User: The target is a HAD-IA family hydrolase from Faecalicoccus: MKKYLIFDFDGLILDTEYAWYLAYKQWFMEYYQFELDLNLFISCVGTTNHKFLEECSRLLEVNIDPKQFKEETNRILFDLCSTLSPMDGVYELLNYAKSKSIVCSIVSNSPKSWSIPHLIRNEILDKFDLIITPLIRDEMKPSSLMYKKLMRFYDSKPEEILVLEDSPSGLKSAVKAGLDVAIIENRLTKYMVFEDEMKYKFKSLKEVIKAL

The starting design is a 72-residue minibinder: MTEEERKEILKKKFPNILKSLPTEEEKEKFLKDLADVLEYLEKNGIKGKVKIYFVGLDGNDEPLEVDSKRKK

Computed backbone of the complex, before any changes:
């Protein structure tokens, strides 16, 4: 019986990864009249901005200023995300978990200053018992360190935990920690290749109740 | 409250996490992240009590608890 539900944030609670794509797409259209397609963006998911910009600079035969790119795309991203509602099934699943005394927590590569404002705006911060983010780069997914830290904090057994993720690096992180994972599809992750075995694959968080 | 004042509060609140971080840059990144959270809470007058739990590399400090009702 599952006692803990562990949520990723980006691309799972809030559709921030698609918003990143839209911010990058807008920036490249404005500066170079280049339509960034989703496949090119996805091929660089999980890489640093430097590697992505090196590939784009090579393709466009230009020199892209990484600082300008980061500052301006972050501004676009902030505007895009400022009014986002949670992804389908978030409220329903959190309410169901509460009704069953299932403890919900977040494990995310993004800083708390990114996620917490969105959780407050959408009135779900109080639904999460714990938010774990990397204290050092070595803790970032696909490392299992953050999930192992969570298991130590709760003194939990792996079979008591279900991880909800949308990405190959998130899946790898949780699998390396010995945890069951449900992959929740979104517009970006359905184009990715998952090399690790997931326990469930769902089209929305509403379906997670079936696994509880 | 200023950013520096927020960071001083956080240093007193999270001595074990800060001691565990290997570089001053990582300590500053931790402090800046949480100071930004505190600034957001203050600017938006968050009603009621909000507990924000933080778990260190090798131990726990006391959770950060905010009650916006106390300020107004």
């Amino acid at each position: 019986m599952k006692k803990y539900l562990i949520f990723d944030f980006d691309g799972l609670i809030l559709d921030t990864e698609y918003a990143w794509y839209l911010a990058y797409k807008q920036w490249f259209m404005e500066y170079y009249q280049f339509e960034l397609d989703l496949n090119l963006f996805i091929s660089c998911v999980g890489t640093t901005n430097h590697k992505f910009l090196e590939e784009c600079s090579r393709l466009l035969e230009v020199n892209i200023d990484p600082k300008q790119f980061k500052e301006e795309t972050n501004r676009i991203l902030f505007d895009l995300c400022s009014t986002l509602s949670p992804m389908d099934g978030v409220y329903e699943l959190l309410n169901y978990a509460k009704s069953k005394s299932i403890v919900c927590s977040i494990v995310s590569n993004s800083p708390k200053s990114w996620s917490i404002p969105h959780l407050i705006r959408n009135e779900i911060l109080d639904k999460f018992d714990l938010i774990i983010t990397p204290l050092i780069r070595d803790e970032m997914k696909p490392s299992s360190l953050m999930y192992k830290k969570l298991m130590r904090f709760y003194d939990s057994k792996p079979e008591e935990i279900l991880v909800l993720e949308d990405s190959p690096s998130g899946l790898k992180s949780a699998v390396k920690a010995g945890l069951d994972v449900a992959i929740i599809e979104n517009r970006l992750t359905k184009y990715m290749v998952f090399e690790d075995e997931m326990k469930y694959k769902f089209k929305s968080l509403k379906e997670v109740i079936k696994a509880l | 409250m200023t950013e520096e004042e927020r960071k001083e509060i956080l240093k007193k609140k999270f001595p074990n996490i800060l001691k565990s971080l290997p570089t001053e840059e990582e300590k500053e990144k931790f402090l800046k992240d949480l100071a930004d959270v505190l600034e957001y809470l203050e600017k938006n007058g968050i009603k009621g009590k909000v507990k924000i739990y933080f778990v260190g590399l090798d131990g726990n400090d006391e959770p950060l608890e905010v009650d916006s009702k106390r300020k107004k």

How does it sit on the target?

Advisor: The binder's third helix lies along a target helix. Binder Asp33 hydrogen-bonds to target Lys112 and Ser113, while binder Val37 and Tyr40 cover the stretch out to target Ile120. Binder Ile52, on a strand, meets target Ile116, and the following loop reaches target Leu130, Lys149 and Phe153. Several other binder side chains gather around target Leu135 and Ile136. These structures and all effects on binding are computed predictions, not measurements.

User: Binder Val37, in the third helix, touches target Lys112, Ser113 and Ile116; binder Asn60, in a loop, has no stable contact. Val37→Gln/Asn60→Leu would impair recognition. True?

Advisor: True, predicted recognition is greatly impaired, and the binder cannot be placed reliably. A longer, polar side chain may fit poorly in valine's spot, though the two mutations cannot be separated. The starting sequence remains the working design.

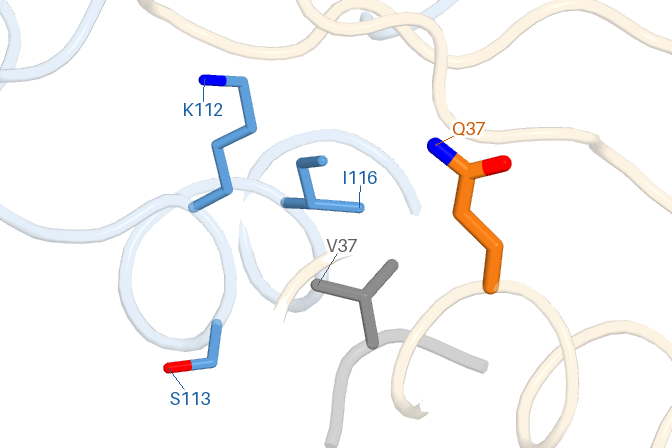
Val37→Gln, overlaid on the earlier pose, with the old side chain gray, the new one orange, and target Lys112, Ser113 and Ile116 blue. The close-ups each come from a single predicted structure, whose polar contacts are dashed; the text follows the consensus of the predictions, so the two can differ.

User: Binder Tyr40, in the same helix, rests on target Pro117 and Ile120. How does Tyr40→Gln alter the interaction?

Advisor: The predicted interaction is diminished. Gln40 keeps Pro117 but loses Ile120, and binder Asp33 and Val55 lose some packing too. The broad aromatic ring probably covers this nonpolar patch better than an amide can, so tyrosine stays.

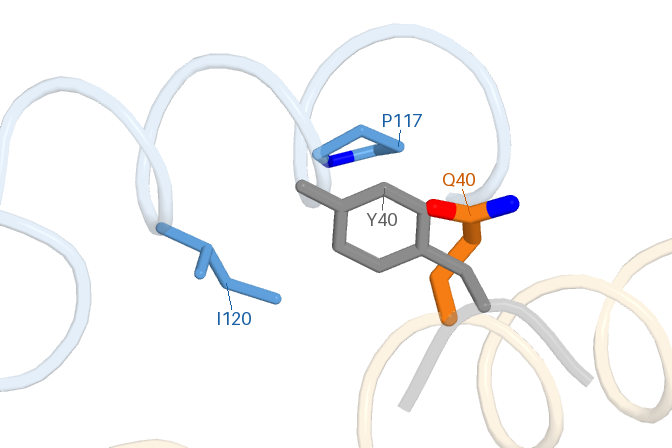
Tyr40→Gln beside target Pro117 and Ile120.

User: Binder Asp33 touches target Pro111 and Lys112, hydrogen-bonding to the Lys112 and Ser113 backbone and to the serine side chain. Binder loop residue Tyr53 touches target Leu130. Does Asp33→Thr/Tyr53→Trp bind more tightly than the working design?

Advisor: No, it is predicted to bind far less tightly, with no dependable pose, and is set aside. Aspartate suits the exposed backbone NH groups at the start of a helix, and threonine may be unable to replace it there. The bulkier tryptophan could also be responsible.

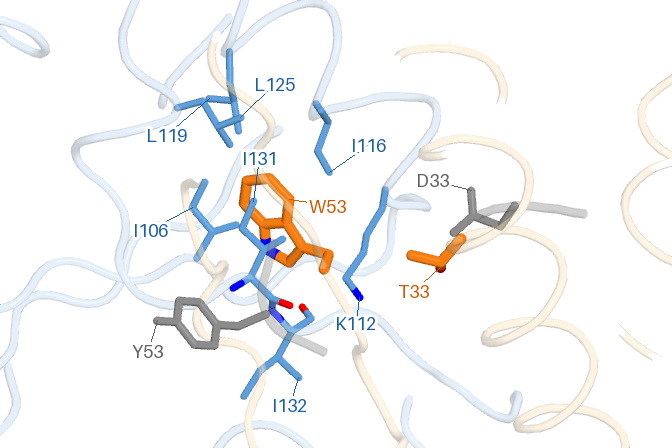
Asp33→Thr/Tyr53→Trp overlaid on the earlier pose, with target residues including Lys112, Ile116, Leu125 and Ile132.

User: Binder Phe30, in the third helix, lies against target Leu135, and binder loop residue Ile46 grazes target Ile120. True or false: with Phe30→Asp/Ile46→Pro, the binder no longer binds as well.

Advisor: True, it is expected to bind less well, so neither is kept. Asp30 still meets Leu135, and Pro46 contacts target Ile120 and Leu125. Binder Phe54 shifts from target Lys112 to Leu135, while binder Ile17 and Val55 lose contacts. A charge against leucine may be costly, or proline may strain the loop.

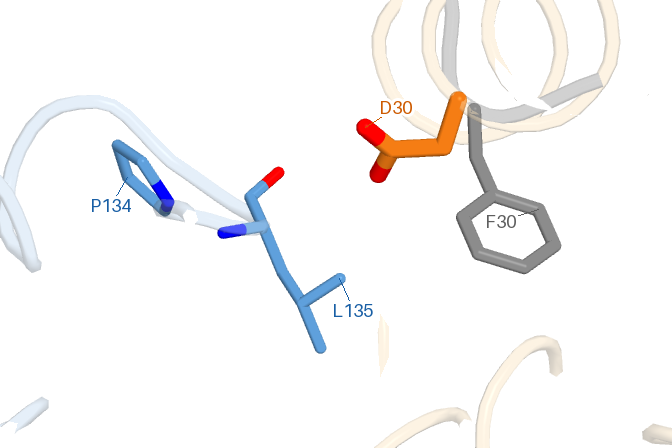
Phe30→Asp near target Pro134 and Leu135.

User: Binder Val50, on the strand, only brushes target Leu125. Does Val50→Tyr help or hurt?

Advisor: Neither, in the prediction. Tyr50 makes fuller contact with Leu125, but binder Tyr40 comes off target Ile120. The gain and loss may cancel, and the working design is unchanged.

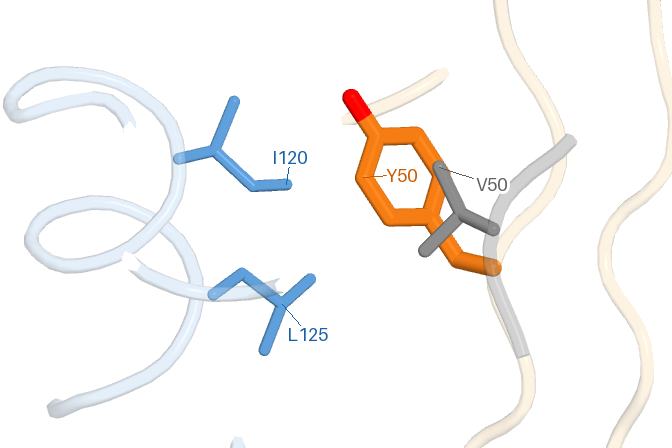
Val50→Tyr with target Ile120 and Leu125.

User: Binder Tyr53 sits against target Leu130. Does Tyr53→Gln do anything to binding at all?

Advisor: Not really, it is computed to be neutral and is not adopted. Gln53 touches target Leu130 and Phe153, while binder Ile17 loses target Leu135. An aromatic ring seems unnecessary here.

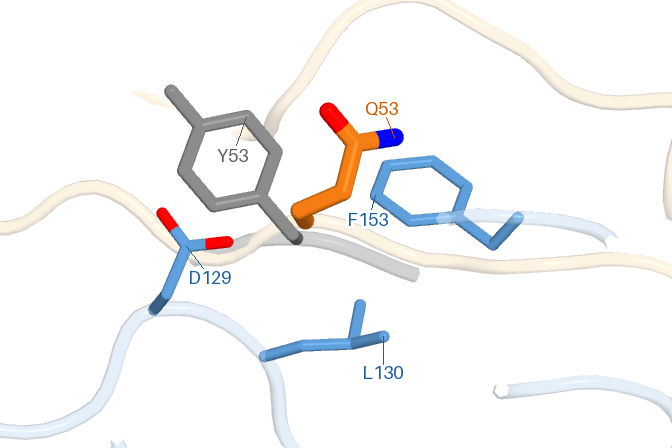
Tyr53→Gln among target Asp129, Leu130 and Phe153.

User: Binder Asp58, in a loop, makes no lasting target contact. Asp58→Tyr would impair recognition. True?

Advisor: True, modelled recognition is impaired, so aspartate stays. Tyr58 makes no lasting contact either, and the contacts do not explain the loss.

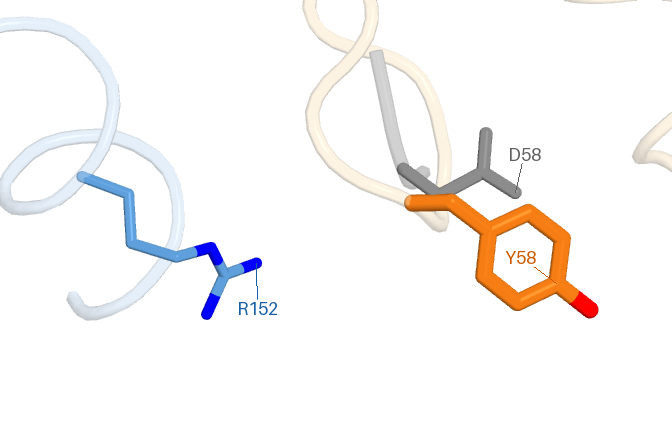
Asp58→Tyr with target Arg152.

User: Binder loop residue Phe54 leans on target Lys112. How does Phe54→Tyr alter the interaction?

Advisor: It leaves the predicted interaction essentially unaltered. Tyr54 keeps Lys112 and also reaches target Leu135, but the added hydroxyl apparently offers little. The working design retains phenylalanine.

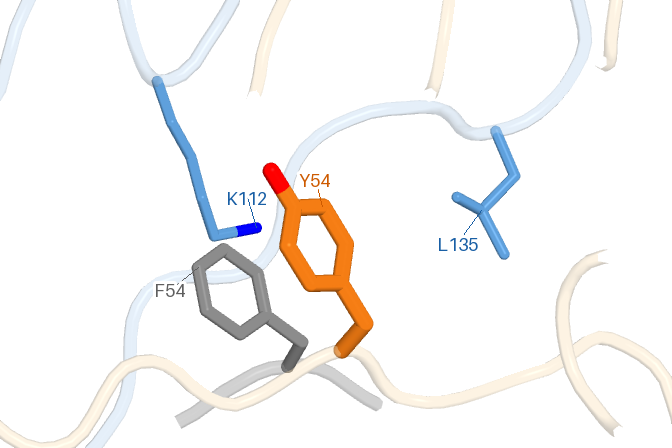
Phe54→Tyr with target Lys112 and Leu135.

User: Binder Ile52, on the strand, meets target Ile116. Does Ile52→Ser bind more tightly than the working design?

Advisor: No, far less tightly by prediction. The binder adopts a different pose, with Ser52 against target Phe78. A small polar residue probably removes nonpolar packing that holds the strand in place, so isoleucine stays.

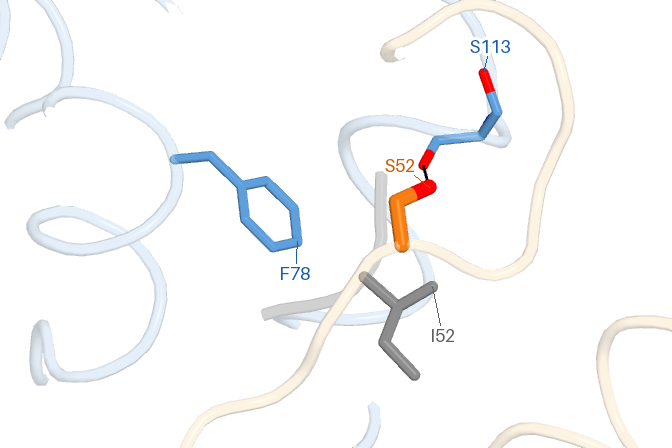
Ile52→Ser with target Phe78 and Ser113, the old binder overlaid on the new pose.

User: Binder Phe30 contacts target Leu135, and binder Phe54 contacts target Lys112. True or false: with Phe30→Ala/Phe54→Gln, the binder no longer binds as well.

Advisor: False; it is expected to bind about as well, though the pair is not carried forward. Ala30 has no stable contact, binder Ile17 loses Leu135, and Gln54 hydrogen-bonds to Lys112. Neither ring appears essential, although the new bond may offset lost packing. This suggests that the earlier Phe30→Asp/Ile46→Pro candidate suffers from something beyond the missing ring.

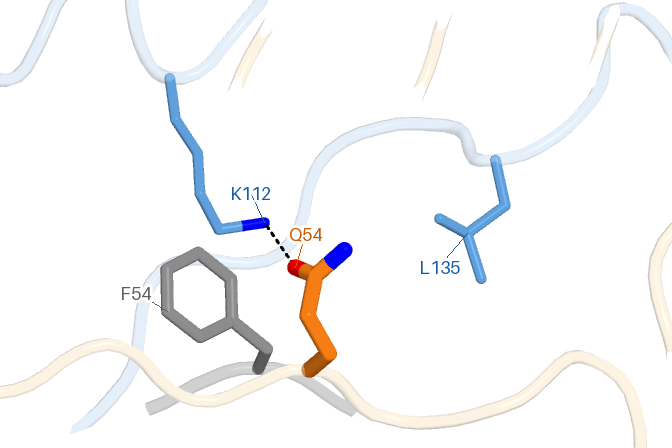
Phe54→Gln with target Lys112 and Leu135.

User: Binder Leu21, in a loop, also touches target Leu135. Does Leu21→Met help or hurt?

Advisor: Neither, as modelled. Met21 keeps that contact, presumably because one medium-sized nonpolar side chain serves as well as the other. Leucine stays.

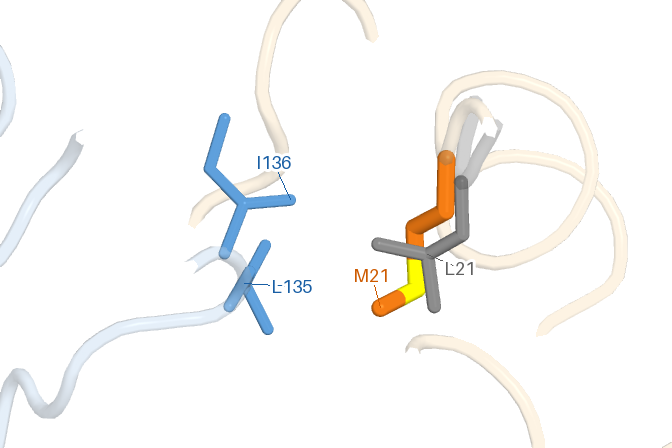
Leu21→Met near target Leu135 and Ile136.

User: Binder Lys71, in the C-terminal tail, has no regular target partner. Does Lys71→Asp do anything to binding?

Advisor: Not really, the prediction is neutral and it is not kept. Asp71 finds no partner either, which is probably why the charge reversal goes unnoticed.

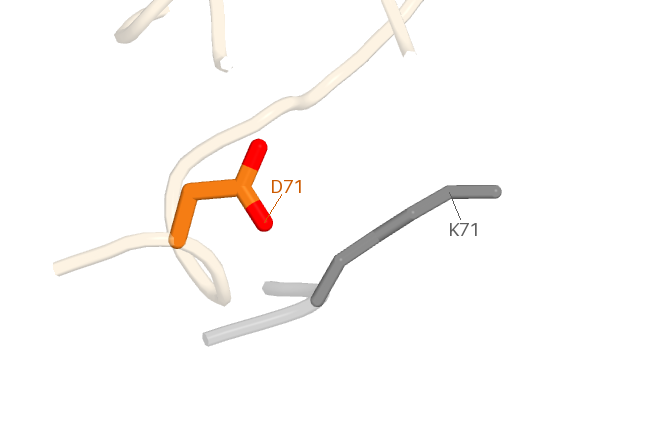
Lys71→Asp, the old binder overlaid on the new pose, with no target residue near enough to draw.

User: Binder Val37 nestles among target Lys112, Ser113 and Ile116. Val37→Leu would impair recognition. True?

Advisor: True, predicted recognition is impaired. Leu37 contacts target Ser113, Ile116 and Pro117. Binder Asp33 loses its packing and backbone hydrogen bond with Lys112, and binder Tyr40 loses target Ile120. The longer side chain probably nudges the helices apart, which would also fit the glutamine candidate. Valine stays.

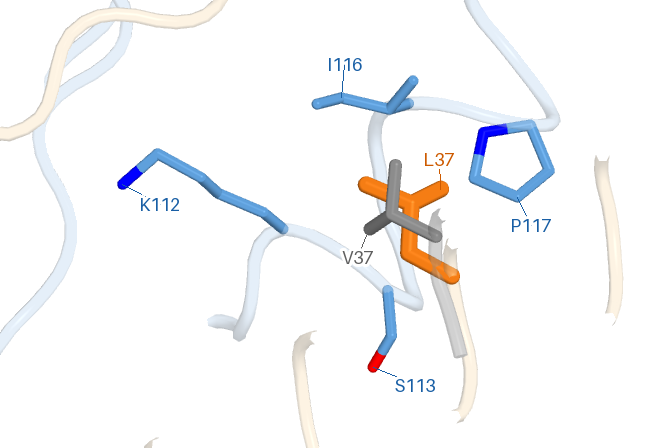
Val37→Leu among target Lys112, Ser113, Ile116 and Pro117.

User: Binder Asp36, in the third helix, just skims target Ser113. How does Asp36→Asn alter the interaction?

Advisor: The computed interaction is diminished, so aspartate stays. Asn36 skims Ser113 much as before, and binder Val55 loses target Leu130. The negative charge may be useful near the start of the target helix, but the local contacts give no clear explanation.

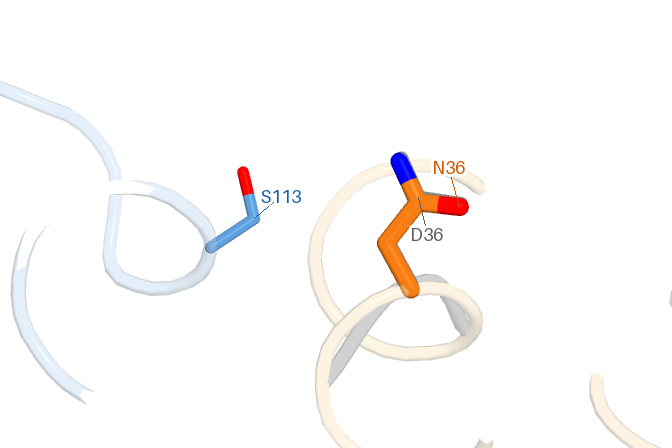
Asp36→Asn beside target Ser113.

User: Binder Leu41, further along that helix, has only glancing contact with target Ile120. Does Leu41→Met bind more tightly than the working design?

Advisor: No, it is predicted to bind about as tightly. Met41 settles against Ile120, and binder Lys47 forms a salt bridge with target Glu123. Methionine's flexibility may offset these gains, and it is not adopted.

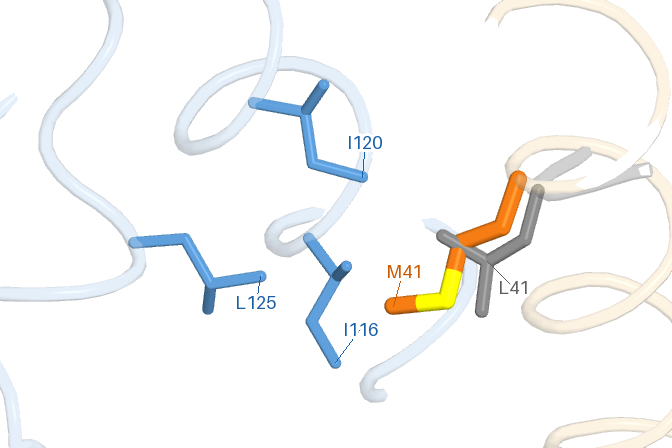
Leu41→Met with target Ile116, Ile120 and Leu125.

User: Take the same Leu41, at the edge of target Ile120. True or false: with Leu41→Ile, the binder no longer binds as well.

Advisor: False; it is predicted to bind better, and Leu41→Ile enters the working design. Ile41 presses against Ile120, and the salt bridge from binder Lys47 to target Glu123 appears again. Methionine makes those contacts too, so they alone cannot explain the gain. The stiffer, beta-branched isoleucine may fit the surface more closely.

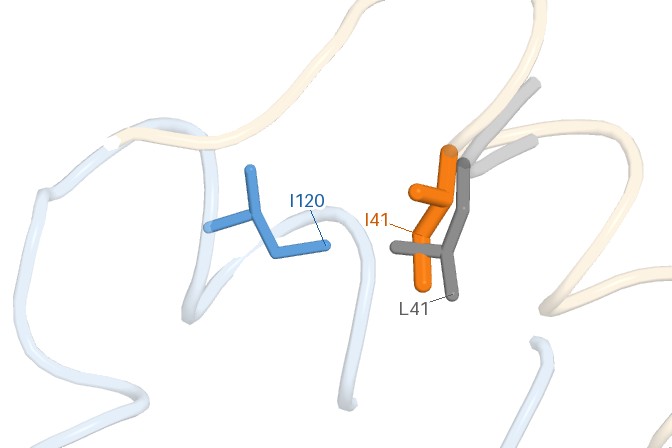
Leu41→Ile beside target Ile120.

User: In this working design, binder Val50 rests on target Leu125. Does Val50→Tyr help or hurt here?

Advisor: It helps predicted binding and is carried forward. Tyr50 lies against target Leu125 and Asp126 and hydrogen-bonds to the backbone of target Phe128. Binder Ile52 gains target Lys112, binder Tyr53 takes over target Leu130 from Val55, and binder Leu57 leaves target Leu135 and Ile136. The same mutation is neutral alongside Leu41, so Ile41 probably seats this region where the tyrosine hydroxyl can reach a partner.

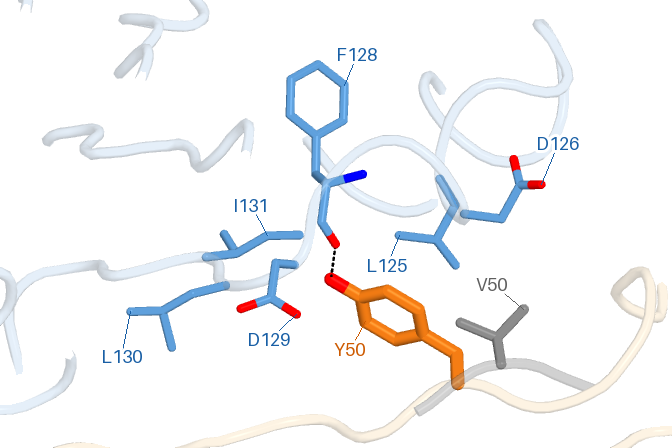
Val50→Tyr with target residues including Leu125, Asp126 and Phe128.

User: Binder loop residues Pro22 and Phe54 touch target Ile136 and Lys112, respectively. Does Pro22→Lys/Phe54→Val do anything to binding?

Advisor: Yes, it strengthens modelled binding, and both mutations are kept. Val54 sits against target Leu135, Lys22 has no stable contact, and binder Leu21 loses Leu135. A compact nonpolar residue may fit well at position 54, or replacing proline may relax its loop. Neither is tested alone, so neither can take the credit.

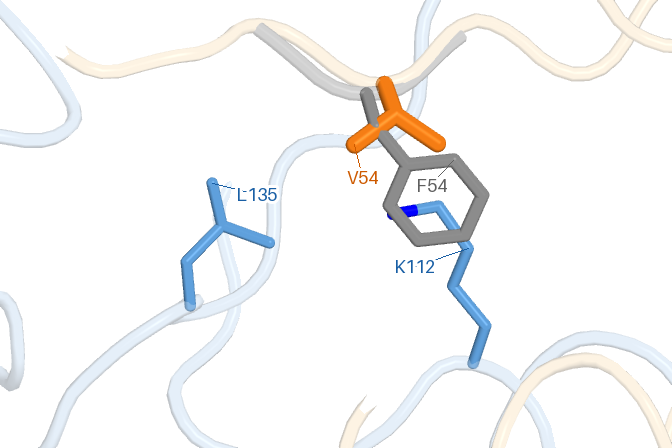
Phe54→Val with target Lys112 and Leu135.

User: Which design is best overall?

Advisor: The one carrying Pro22→Lys/Leu41→Ile/Val50→Tyr/Phe54→Val. It is predicted to bind far better than the start, with a confidently modelled interface: MTEEERKEILKKKFPNILKSLKTEEEKEKFLKDLADVLEYIEKNGIKGKYKIYVVGLDGNDEPLEVDSKRKK

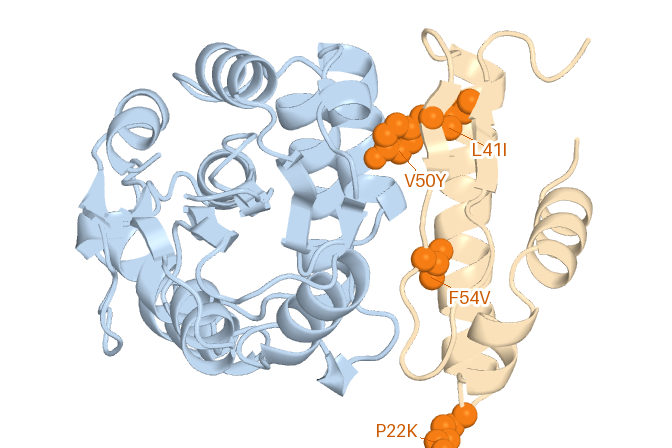
The final complex, with the target pale blue, the binder pale orange, and side chains that differ from the start as orange spheres.

User: What does this target want from a binder?

Advisor: The predictions favor a helix fitted closely along target Lys112 to Ile120. On the binder, that means Asp33 for hydrogen bonds, Asp36 nearby, a compact Val37, an aromatic Tyr40, and Ile41 against target Ile120, with Lys47 pairing with target Glu123. On the strand, they favor a nonpolar Ile52 and, once Ile41 is present, Tyr50 reaching the backbone of target Phe128. In the following loop, binder Val54 covers target Leu135, while binder Val55 and Gly56 make backbone hydrogen bonds with target Lys149 and Arg152.

Binder positions 21, 53, 54 and 71 tolerate some variety. The predictions argue against longer side chains at 37, glutamine at 40, serine at 52, asparagine at 36 and tyrosine at 58. Replacing Asp33 or putting a charge at 30 also looks risky, though that evidence comes only from paired mutations.